A tryptophan in a loop of the target, the 2'-5' RNA ligase from Flavobacterium, is the most distinctive residue of this site. The starting design, a 93-residue minibinder, surrounds it with its second helix and first two strands, while the loop between those strands reaches a more polar patch.

Target sequence: MAKYSVVFHPSETVLEAVKLLKEQLSAKIGWFPSKNSLAHVTICEFDCEDITYEIIKSRIAEYCRYQIPFPVTFNDFGNYTNGAFFIAPTIESKLKMENVMREIPKQIPFSVNHKSVDPHISIGRQLNKEQLQIAYSLFQSVALNFICNGITLRIFNTIRKQYDILETIPFLSETKPEKEQWTLF

Starting binder: QELTLEELLELMSEVSFDEDLSEEFNALRNQFFTAAEALGGTVDAESDDDSPEDPEYDDYVVDFGGQPFSFHRRAGDSNYSFYLFLRNVVQSQ

Predicted starting complex, target first:
């Protein structure tokens, strides 16, 4: 039994940019829970045995064969009432990501522990009202771009208390066979 | 900075951290982990990434150059090795 996470993994350039934003924020407000985590966009999280994981991975890979990579832009800031502060996608990027985010959990034959419905890249967590005001003052604009070209699977590391990257399943842009499509109706 | 690292260590070891003290814990925790990072640690909170729901952060890992220490919000004695390590680092300064 292990804990797994399914994410969009951004480019190295975006990872470094978000790391810099987190460092700039922490220079003003000190440590916060998400300060040192790697940037990502969560799709869902689940627990299963290794054999079940291999079945889920295979089903995700079949879905990914027929998906076309798409560019995304994250260009705005947002917050939740719980003190989360994050980077949000454009409306166009959000709609594209949400399509994938709805379909991936369907490949999992049981209820997932967590399913994201609002794509975002976390910066701060548990920020109080003053700290949120500082964050909005510090970060007036953002423009992060990357290609969603696959689905990254992660496993929870019980020593580090963080998710480690296992593998990325690429979007392959294949066309479904006509005979197979016909029989699925 | 109002508190020294020694004062932060004392408070972190003594304060009862239950759910109705979350804001007080969060403030003390943030100062404590800011100080730990100033000494060369890297602090991660255990967290799911996230719906808009508010997770409680009960578990943390502090890594000093490849040496991990666990910290638990309501841990009693389980934080002892981390506190001892930090005191030794401070005393060697």
């Amino acid at each position: 039994m292990a804990k797994y996470s399914v994410v969009f993994h951004p480019s190295e350039t975006v990872l470094e940019a978000v790391k810099l934003l987190k460092e700039q924020l922490s220079a003003k407000i000190g440590w916060f829970p998400s300060k040192n985590s790697l940037a990502h966009v969560t799709i869902c999280e689940f627990d299963c045995e290794d054999i079940t994981y291999e079945i889920i991975k295979s089903r995700i890979a079949e879905y990914c064969r027929y998906q076309i990579p798409f560019p995304v832009t994250f260009n705005d800031f947002g917050n939740y009432t719980n003190g989360a502060f994050f980077i949000a996608p454009t409306i166009e990027s959000k709609l594209k990501m949400e399509n994938v985010m709805r379909e991936i959990p369907k490949q999992i034959p049981f209820s997932v522990n967590h399913k994201s419905v609002d794509p975002h890249i976390s910066i701060g967590r548990q920020l109080n009202k003053e700290q949120l005001q500082i964050a909005y003052s510090l970060f007036q604009s953002v423009a992060l771009n990357f290609i969603c070209n696959g689905i990254t699977l992660r496993i929870f590391n019980t020593i580090r208390k963080q998710y480690d990257i296992l593998e990325t399943i690429p979007f392959l842009s294949e066309t479904k066979p006509e005979k197979e499509q016909w029989t699925l109706f | 900075q109002e508190l020294t690292l020694e004062e932060l260590l004392e408070l972190m070891s003594e304060v009862s951290f239950d759910e109705d003290l979350s804001e007080e814990f969060n403030a003390l925790r943030n100062q404590f982990f800011t100080a730990a990072e100033a000494l060369g640690g890297t602090v991660d909170a255990e967290s799911d990434d996230d719906s808009p729901e508010d997770p409680e952060y009960d578990d943390y890992v502090v890594d000093f150059g490849g040496q991990p220490f666990s910290f638990h919000r309501r841990a009693g004695d389980s934080n002892y090795s981390f506190y001892l390590f930090l005191r030794n680092v401070v005393q060697s300064q």

Every structure and binding effect described here is predicted by computation, and none is measured in a laboratory. Each candidate makes substitutions in the current lead, the best binder so far, and is compared with it.

## Candidate 1: Arg29→Leu, Glu37→Asn, Glu46→Asp

Binder Arg29 and Glu37 both lie against target Trp31. The arginine hydrogen-bonds to target Gln126, and the glutamate pairs with target Lys35 and hydrogen-bonds to Asn36. Binder Glu46 forms a salt bridge with target Lys3 and touches Phe156.

The modelled interface deteriorates sharply, leaving no reliable binding geometry. Lost polar contacts are a plausible cause, but no single substitution can be blamed.

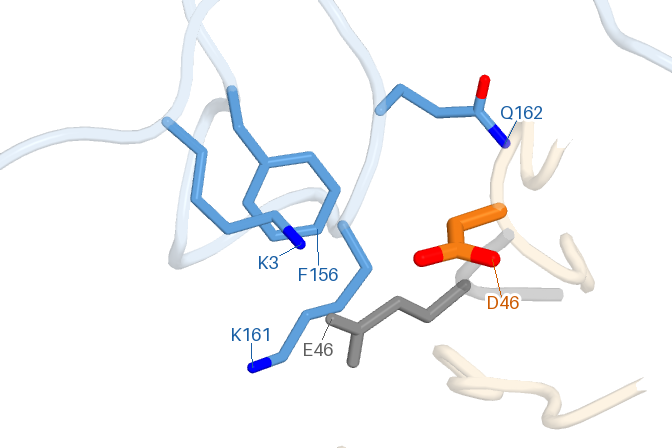
Glu46→Asp near target Lys3 and Phe156, with the old side chain gray, the new one orange and target residues blue. Here and below, any dashes link polar atoms that lie close in one sampled model; the text goes by what most predictions agree on, which may be fewer bonds.

## Candidate 2: Val43→Leu, Glu46→Leu, Tyr60→Leu

Binder Val43 and Tyr60 rest against target Trp31 from the first and second strands, and the valine's backbone hydrogen-bonds to target Trp31 and Asn36. Binder Glu46 meets target Lys3 and Phe156.

The calculation strongly disfavors this candidate and cannot place it with confidence. Leucine cannot form a salt bridge, and it may also fit poorly around the tryptophan.

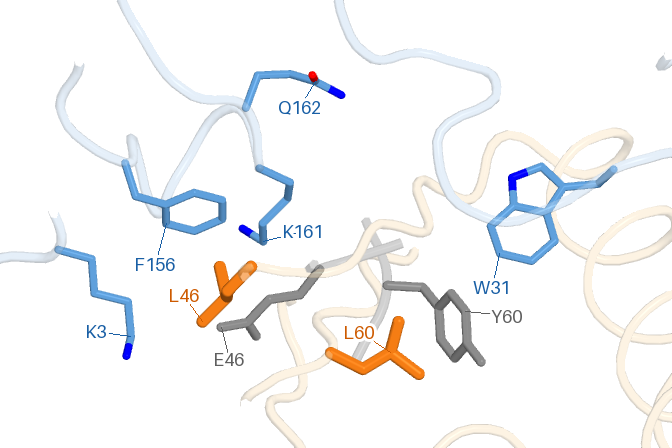
Glu46→Leu and Tyr60→Leu with target Lys3, Trp31 and Phe156.

## Candidate 3: Asn30→His, Asp49→Pro, Asp50→Thr

Binder Asn30, in the helix, touches target Trp31. In the binder's loop, Asp49 hydrogen-bonds to target Thr42, while Asp50 pairs with target Arg125 and bonds through its backbone to His120.

Computed binding goes down steeply, and the binder shifts position. The histidine adds a hydrogen bond to target Gln126, but the proline and threonine merely lean on target Arg125 and Ser116, respectively. The loss of the loop's polar contacts probably outweighs the gains.

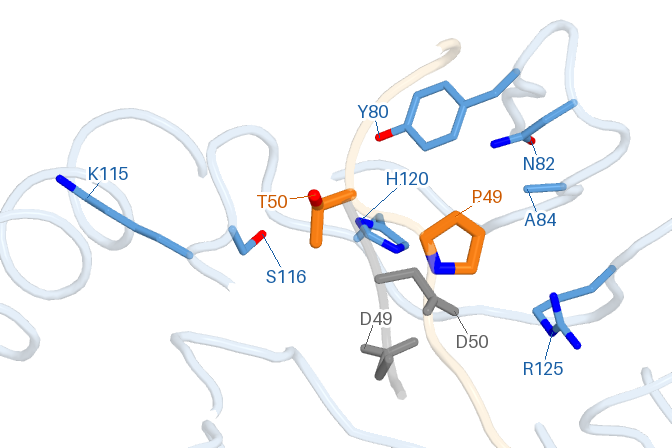
Asp49→Pro and Asp50→Thr with target Ser116, His120 and Arg125.

## Candidate 4: Asp44→Leu, Pro52→Glu, Asp54→Glu

Binder Asp44, in the first strand, touches target Gln162. In the binder's loop, Pro52 sits on target Tyr80 with a backbone bond to Asn82, which binder Asp54 also touches.

Computed binding is essentially unchanged, and the starting design remains the current lead. The leucine contacts target Asn36 as well as Gln162, while the glutamates make little or no contact. Small gains and losses may cancel.

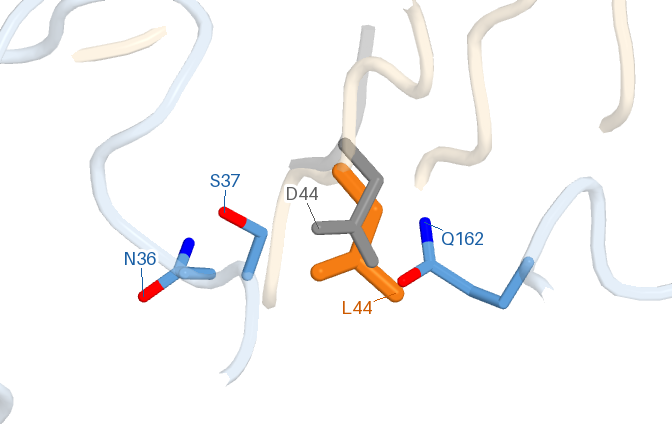
Asp44→Leu with target Asn36, Ser37 and Gln162.

## Candidate 5: Glu37→Tyr

From the helix, binder Glu37 touches target Trp31, pairs with Lys35 and hydrogen-bonds to Asn36.

This substitution alone is predicted to destabilize the complex severely, and no dependable arrangement emerges. The position likely needs a carboxylate facing the lysine, or lacks room for a ring.

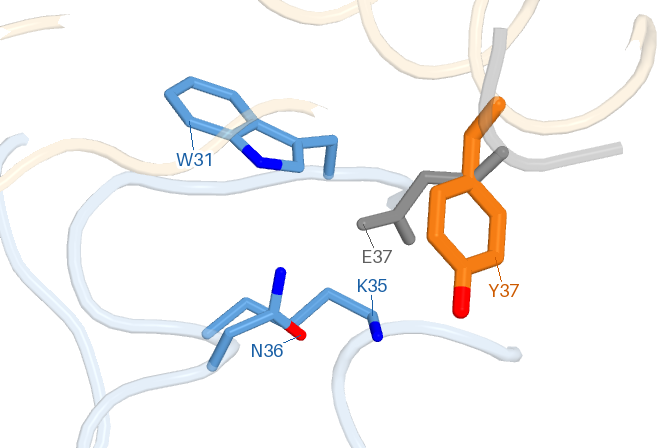
Glu37→Tyr with target Trp31, Lys35 and Asn36.

## Candidate 6: Ser51→Gly

Ser51, in the binder's loop, only grazes target His114.

The candidate outperforms the starting design in silico and becomes the current lead. The glycine backbone hydrogen-bonds to target Asn82, and binder Ala45 gains backbone bonds to target Ser34 and Arg125. Glycine permits backbone angles that other residues resist, which probably lets the loop settle against the target.

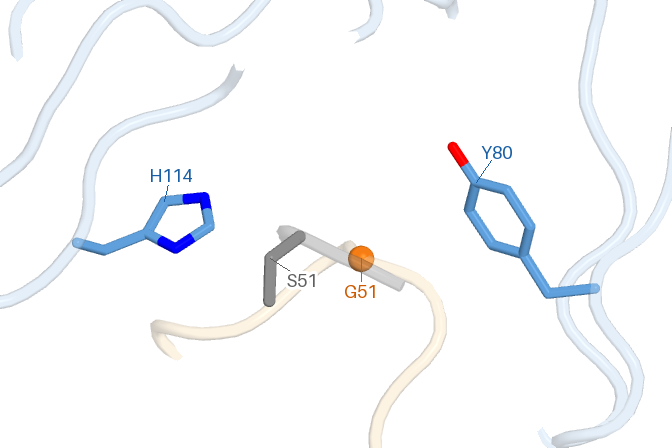
Ser51→Gly with target Tyr80 and His114.

## Candidate 7: Ala45→Ile

Binder Ala45, in the first strand, nestles against target Trp31 and Pro33, its backbone bonded to Ser34 and Arg125.

The modelled interface deteriorates greatly. Isoleucine keeps the nonpolar contacts but loses those backbone bonds, suggesting that its branched bulk holds the strand away from its partners.

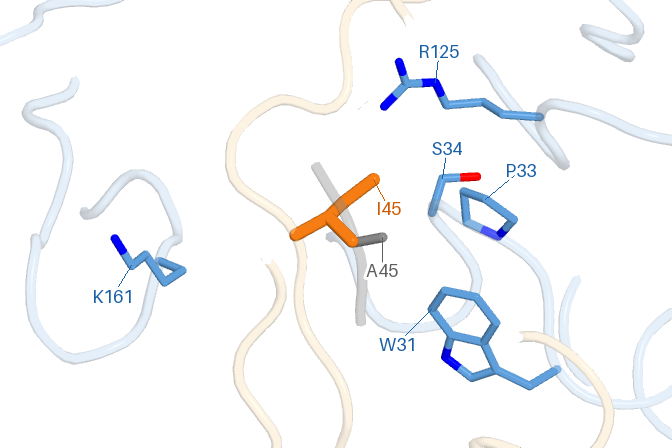
Ala45→Ile with target Trp31, Pro33, Ser34 and Arg125.

## Candidate 8: Phe33→Arg

The ring of binder Phe33 extends from the helix onto target Trp31.

This candidate underperforms by a wide margin in silico, and its placement is too uncertain to assign contacts. A flexible, charged side chain is probably a poor replacement for the aromatic surface beside the tryptophan.

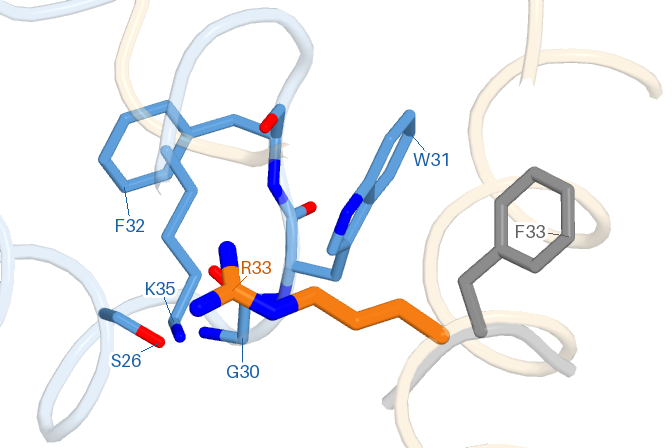
Phe33→Arg, superimposed on the current lead's pose, with target Gly30, Trp31 and Lys35.

## Candidate 9: Asp50→His, Pro52→Ile, Tyr60→Gln

In the current lead, binder Asp50 hydrogen-bonds to target His114 and, by its backbone, His120. Binder Pro52 meets target Tyr80 and Asn82, while binder Tyr60 just brushes target Trp31 and Lys161.

Computed binding drops sharply, with no trustworthy docking. Removing both a carboxylate and a rigid proline may disorganize the loop, though the three effects cannot be separated.

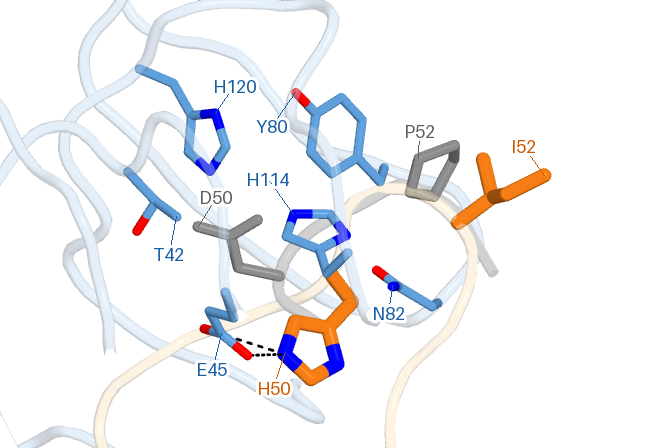
Asp50→His and Pro52→Ile with target Tyr80, Asn82, His114 and His120.

## Candidate 10: Arg29→Ser

Binder Arg29 reaches from the helix to hydrogen-bond with target Gln126.

The calculation has no clear preference, so the current lead keeps arginine. Serine makes no lasting contact, which suggests that this hydrogen bond contributes little.

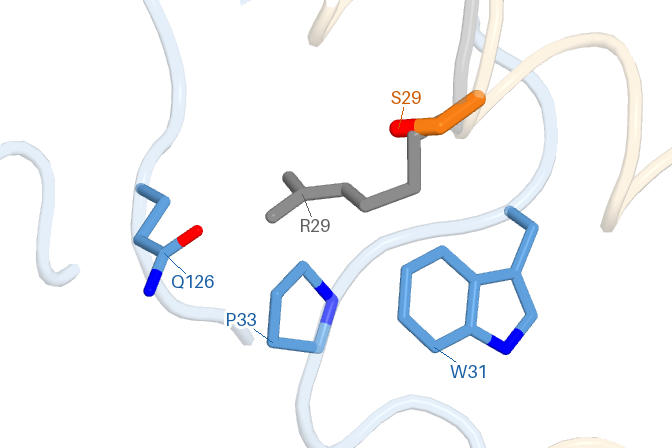
Arg29→Ser with target Trp31, Pro33 and Gln126.

## Candidate 11: Asp44→Phe, Ala45→Glu, His72→Gln

Binder Asp44 hydrogen-bonds to target Gln162, and binder Ala45 contacts target Trp31, Pro33, Ser34 and Arg125. His72, in the binder's third strand, has no persistent target contact.

The modelled interface improves, and all three substitutions pass into the current lead. The phenylalanine lies against target Asn36 and Gln162. The glutamate still touches target Trp31 and Pro33, hydrogen-bonds with Ser34 and Ser37, and forms a salt bridge with Arg125. The glutamine stays out of contact, so the first two substitutions are the likelier contributors, although neither is tested alone.

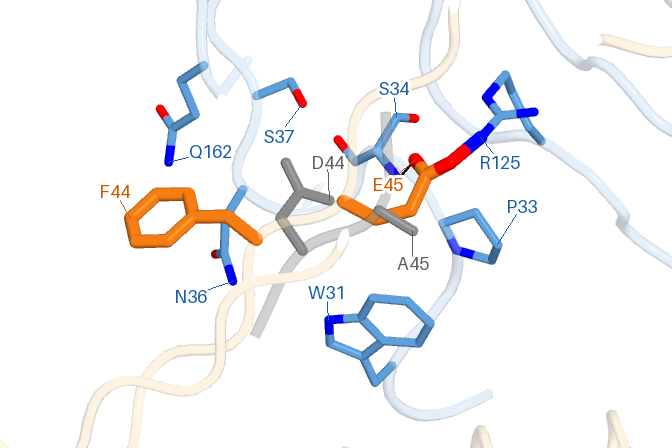
Asp44→Phe and Ala45→Glu with target Trp31, Ser34, Asn36, Arg125 and Gln162.

## Candidate 12: Pro55→Trp

Pro55, late in the binder's loop, makes only glancing contact with target Arg125.

The substitution is heavily disfavored by the calculation. The new tryptophan finds no stable partner, and binder Val43 and Glu45 lose backbone bonds to target Trp31 and Ser37, respectively. Proline may serve to shape the loop and thereby position the preceding strand.

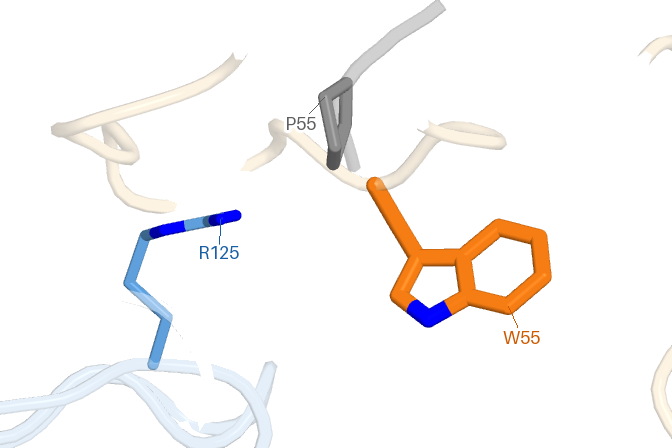
Pro55→Trp with target Arg125.

## Candidate 13: Asp59→Gly

Binder Asp59, in the second strand, touches target Phe156 and forms a salt bridge with Lys161.

Computed binding goes down. Glycine keeps neither contact, and binder Ser70 also parts from target Lys161. The lost charge pair is a likely cause, and glycine may loosen the strand as well.

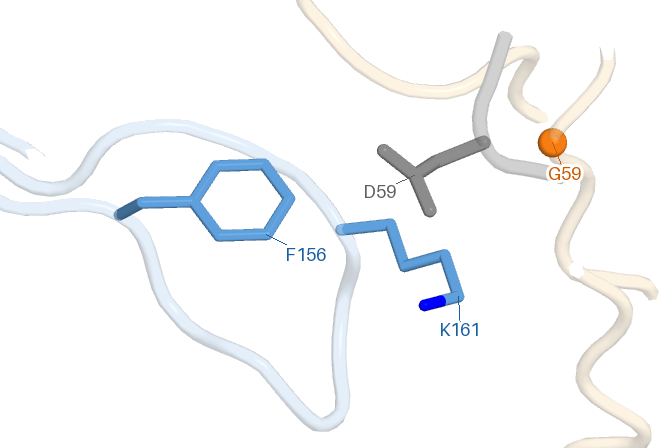
Asp59→Gly with target Phe156 and Lys161.

## Candidate 14: Glu45→Asn

Binder Glu45 rests on target Trp31 and Pro33, bonds to Ser34 and Ser37, and pairs with Arg125.

The two designs perform about equally in silico, and glutamate stays. Asparagine preserves the packing and the bond to target Ser34, and hydrogen-bonds to Arg125. Given the isoleucine result, shape and hydrogen bonding seem to matter more here than charge.

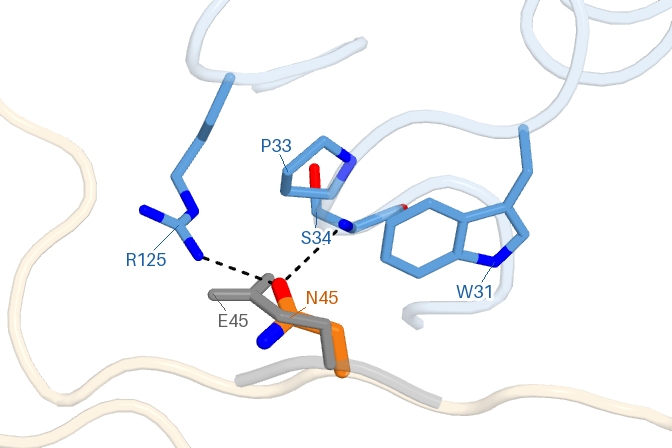
Glu45→Asn with target Trp31, Pro33, Ser34 and Arg125.

## Candidate 15: Ser47→Trp, Asp54→Ala, Val61→Trp

Binder Ser47, in the first strand, and Asp54, in the loop, scarcely reach target Arg125 and Asn82, respectively. Binder Val61, in the second strand, touches target Lys161.

Together the substitutions are predicted to destabilize the complex greatly. Binder Trp47 lies on target Arg125, binder Trp61 meets target Arg160 and Lys161, and the alanine remains marginal. However, binder Tyr60 leaves target Trp31, and binder Asp48 approaches the like-charged target Glu45. The large rings may gain local contact at the expense of overall fit.

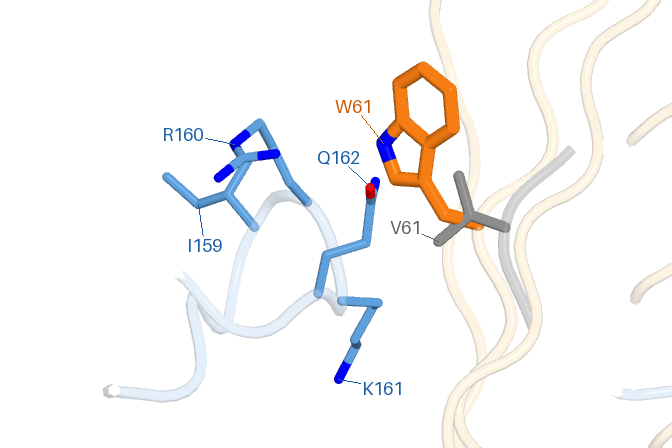
Val61→Trp with target Arg160 and Lys161.

## Candidate 16: Tyr57→Met

Binder Tyr57, in the second strand, lies along target Lys3 and hydrogen-bonds to it.

The candidate underperforms the current lead in silico. Methionine hardly reaches the lysine, and binder Tyr60 loses contact with target Trp31. Tyrosine probably suits lysine by offering a ring to its carbon chain and a hydroxyl to its amine.

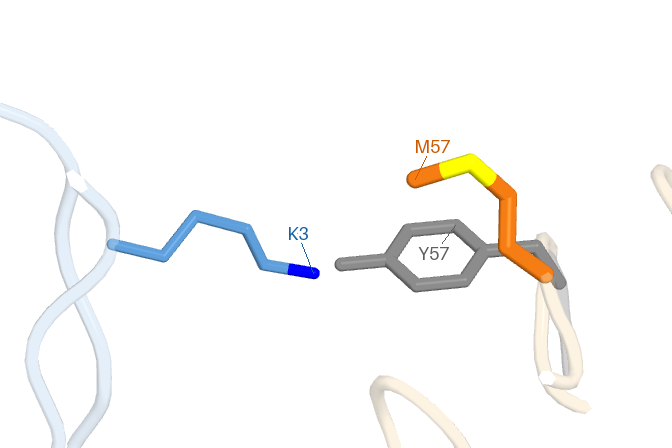
Tyr57→Met with target Lys3.

## Candidate 17: Gly51→Asn

Binder Gly51 hydrogen-bonds through its backbone to target Asn82.

The modelled interface deteriorates. Asparagine only skims target Asn82 and His114, while binder Asp50 and Glu53 lose their backbone bonds to target His120 and Asn82, respectively. Both serine and asparagine trail glycine, so the loop appears to fit best without a side chain here.

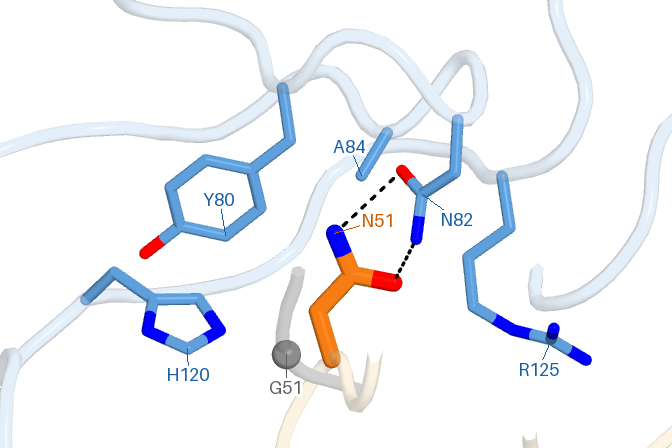
Gly51→Asn with target Tyr80, Asn82 and His120.

## What the predictions favor

The best design is candidate 11, which carries Asp44→Phe, Ala45→Glu, Ser51→Gly and His72→Gln. It far outperforms the starting design in silico, and its interface is predicted with confidence.

Final binder: QELTLEELLELMSEVSFDEDLSEEFNALRNQFFTAAEALGGTVFEESDDDGPEDPEYDDYVVDFGGQPFSFQRRAGDSNYSFYLFLRNVVQSQ

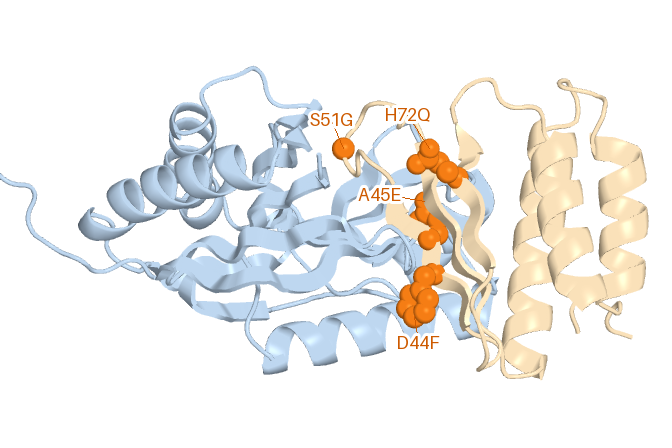
The final complex, with the target pale blue, the binder pale orange and side chains that differ from the start as orange spheres.

The predictions favor a binder that encloses target Trp31, with an aromatic ring at binder position 33 and close packing from its Val43 and Tyr60. Binder position 45 accepts glutamate or asparagine, which combine that packing with bonds to target Ser34 and Arg125, and binder position 44 accommodates a nonpolar side chain. Around this core, the calculation favors acids at binder positions 37 and 59, facing target Lys35 and Lys161, and tyrosine at binder position 57, facing target Lys3. Binder Arg29 appears dispensable.

In the binder's loop, the favored pattern is glycine at 51 and proline at 55, with the backbone free to bond to target Asn82 and His120. Its aspartates at 49 and 50 seem worth keeping, although they are only changed in combinations. The predictions argue against isoleucine at binder position 45, against removing the partners of the target's lysines, and against adding bulky rings in or beside the loop merely because the existing residue makes little contact.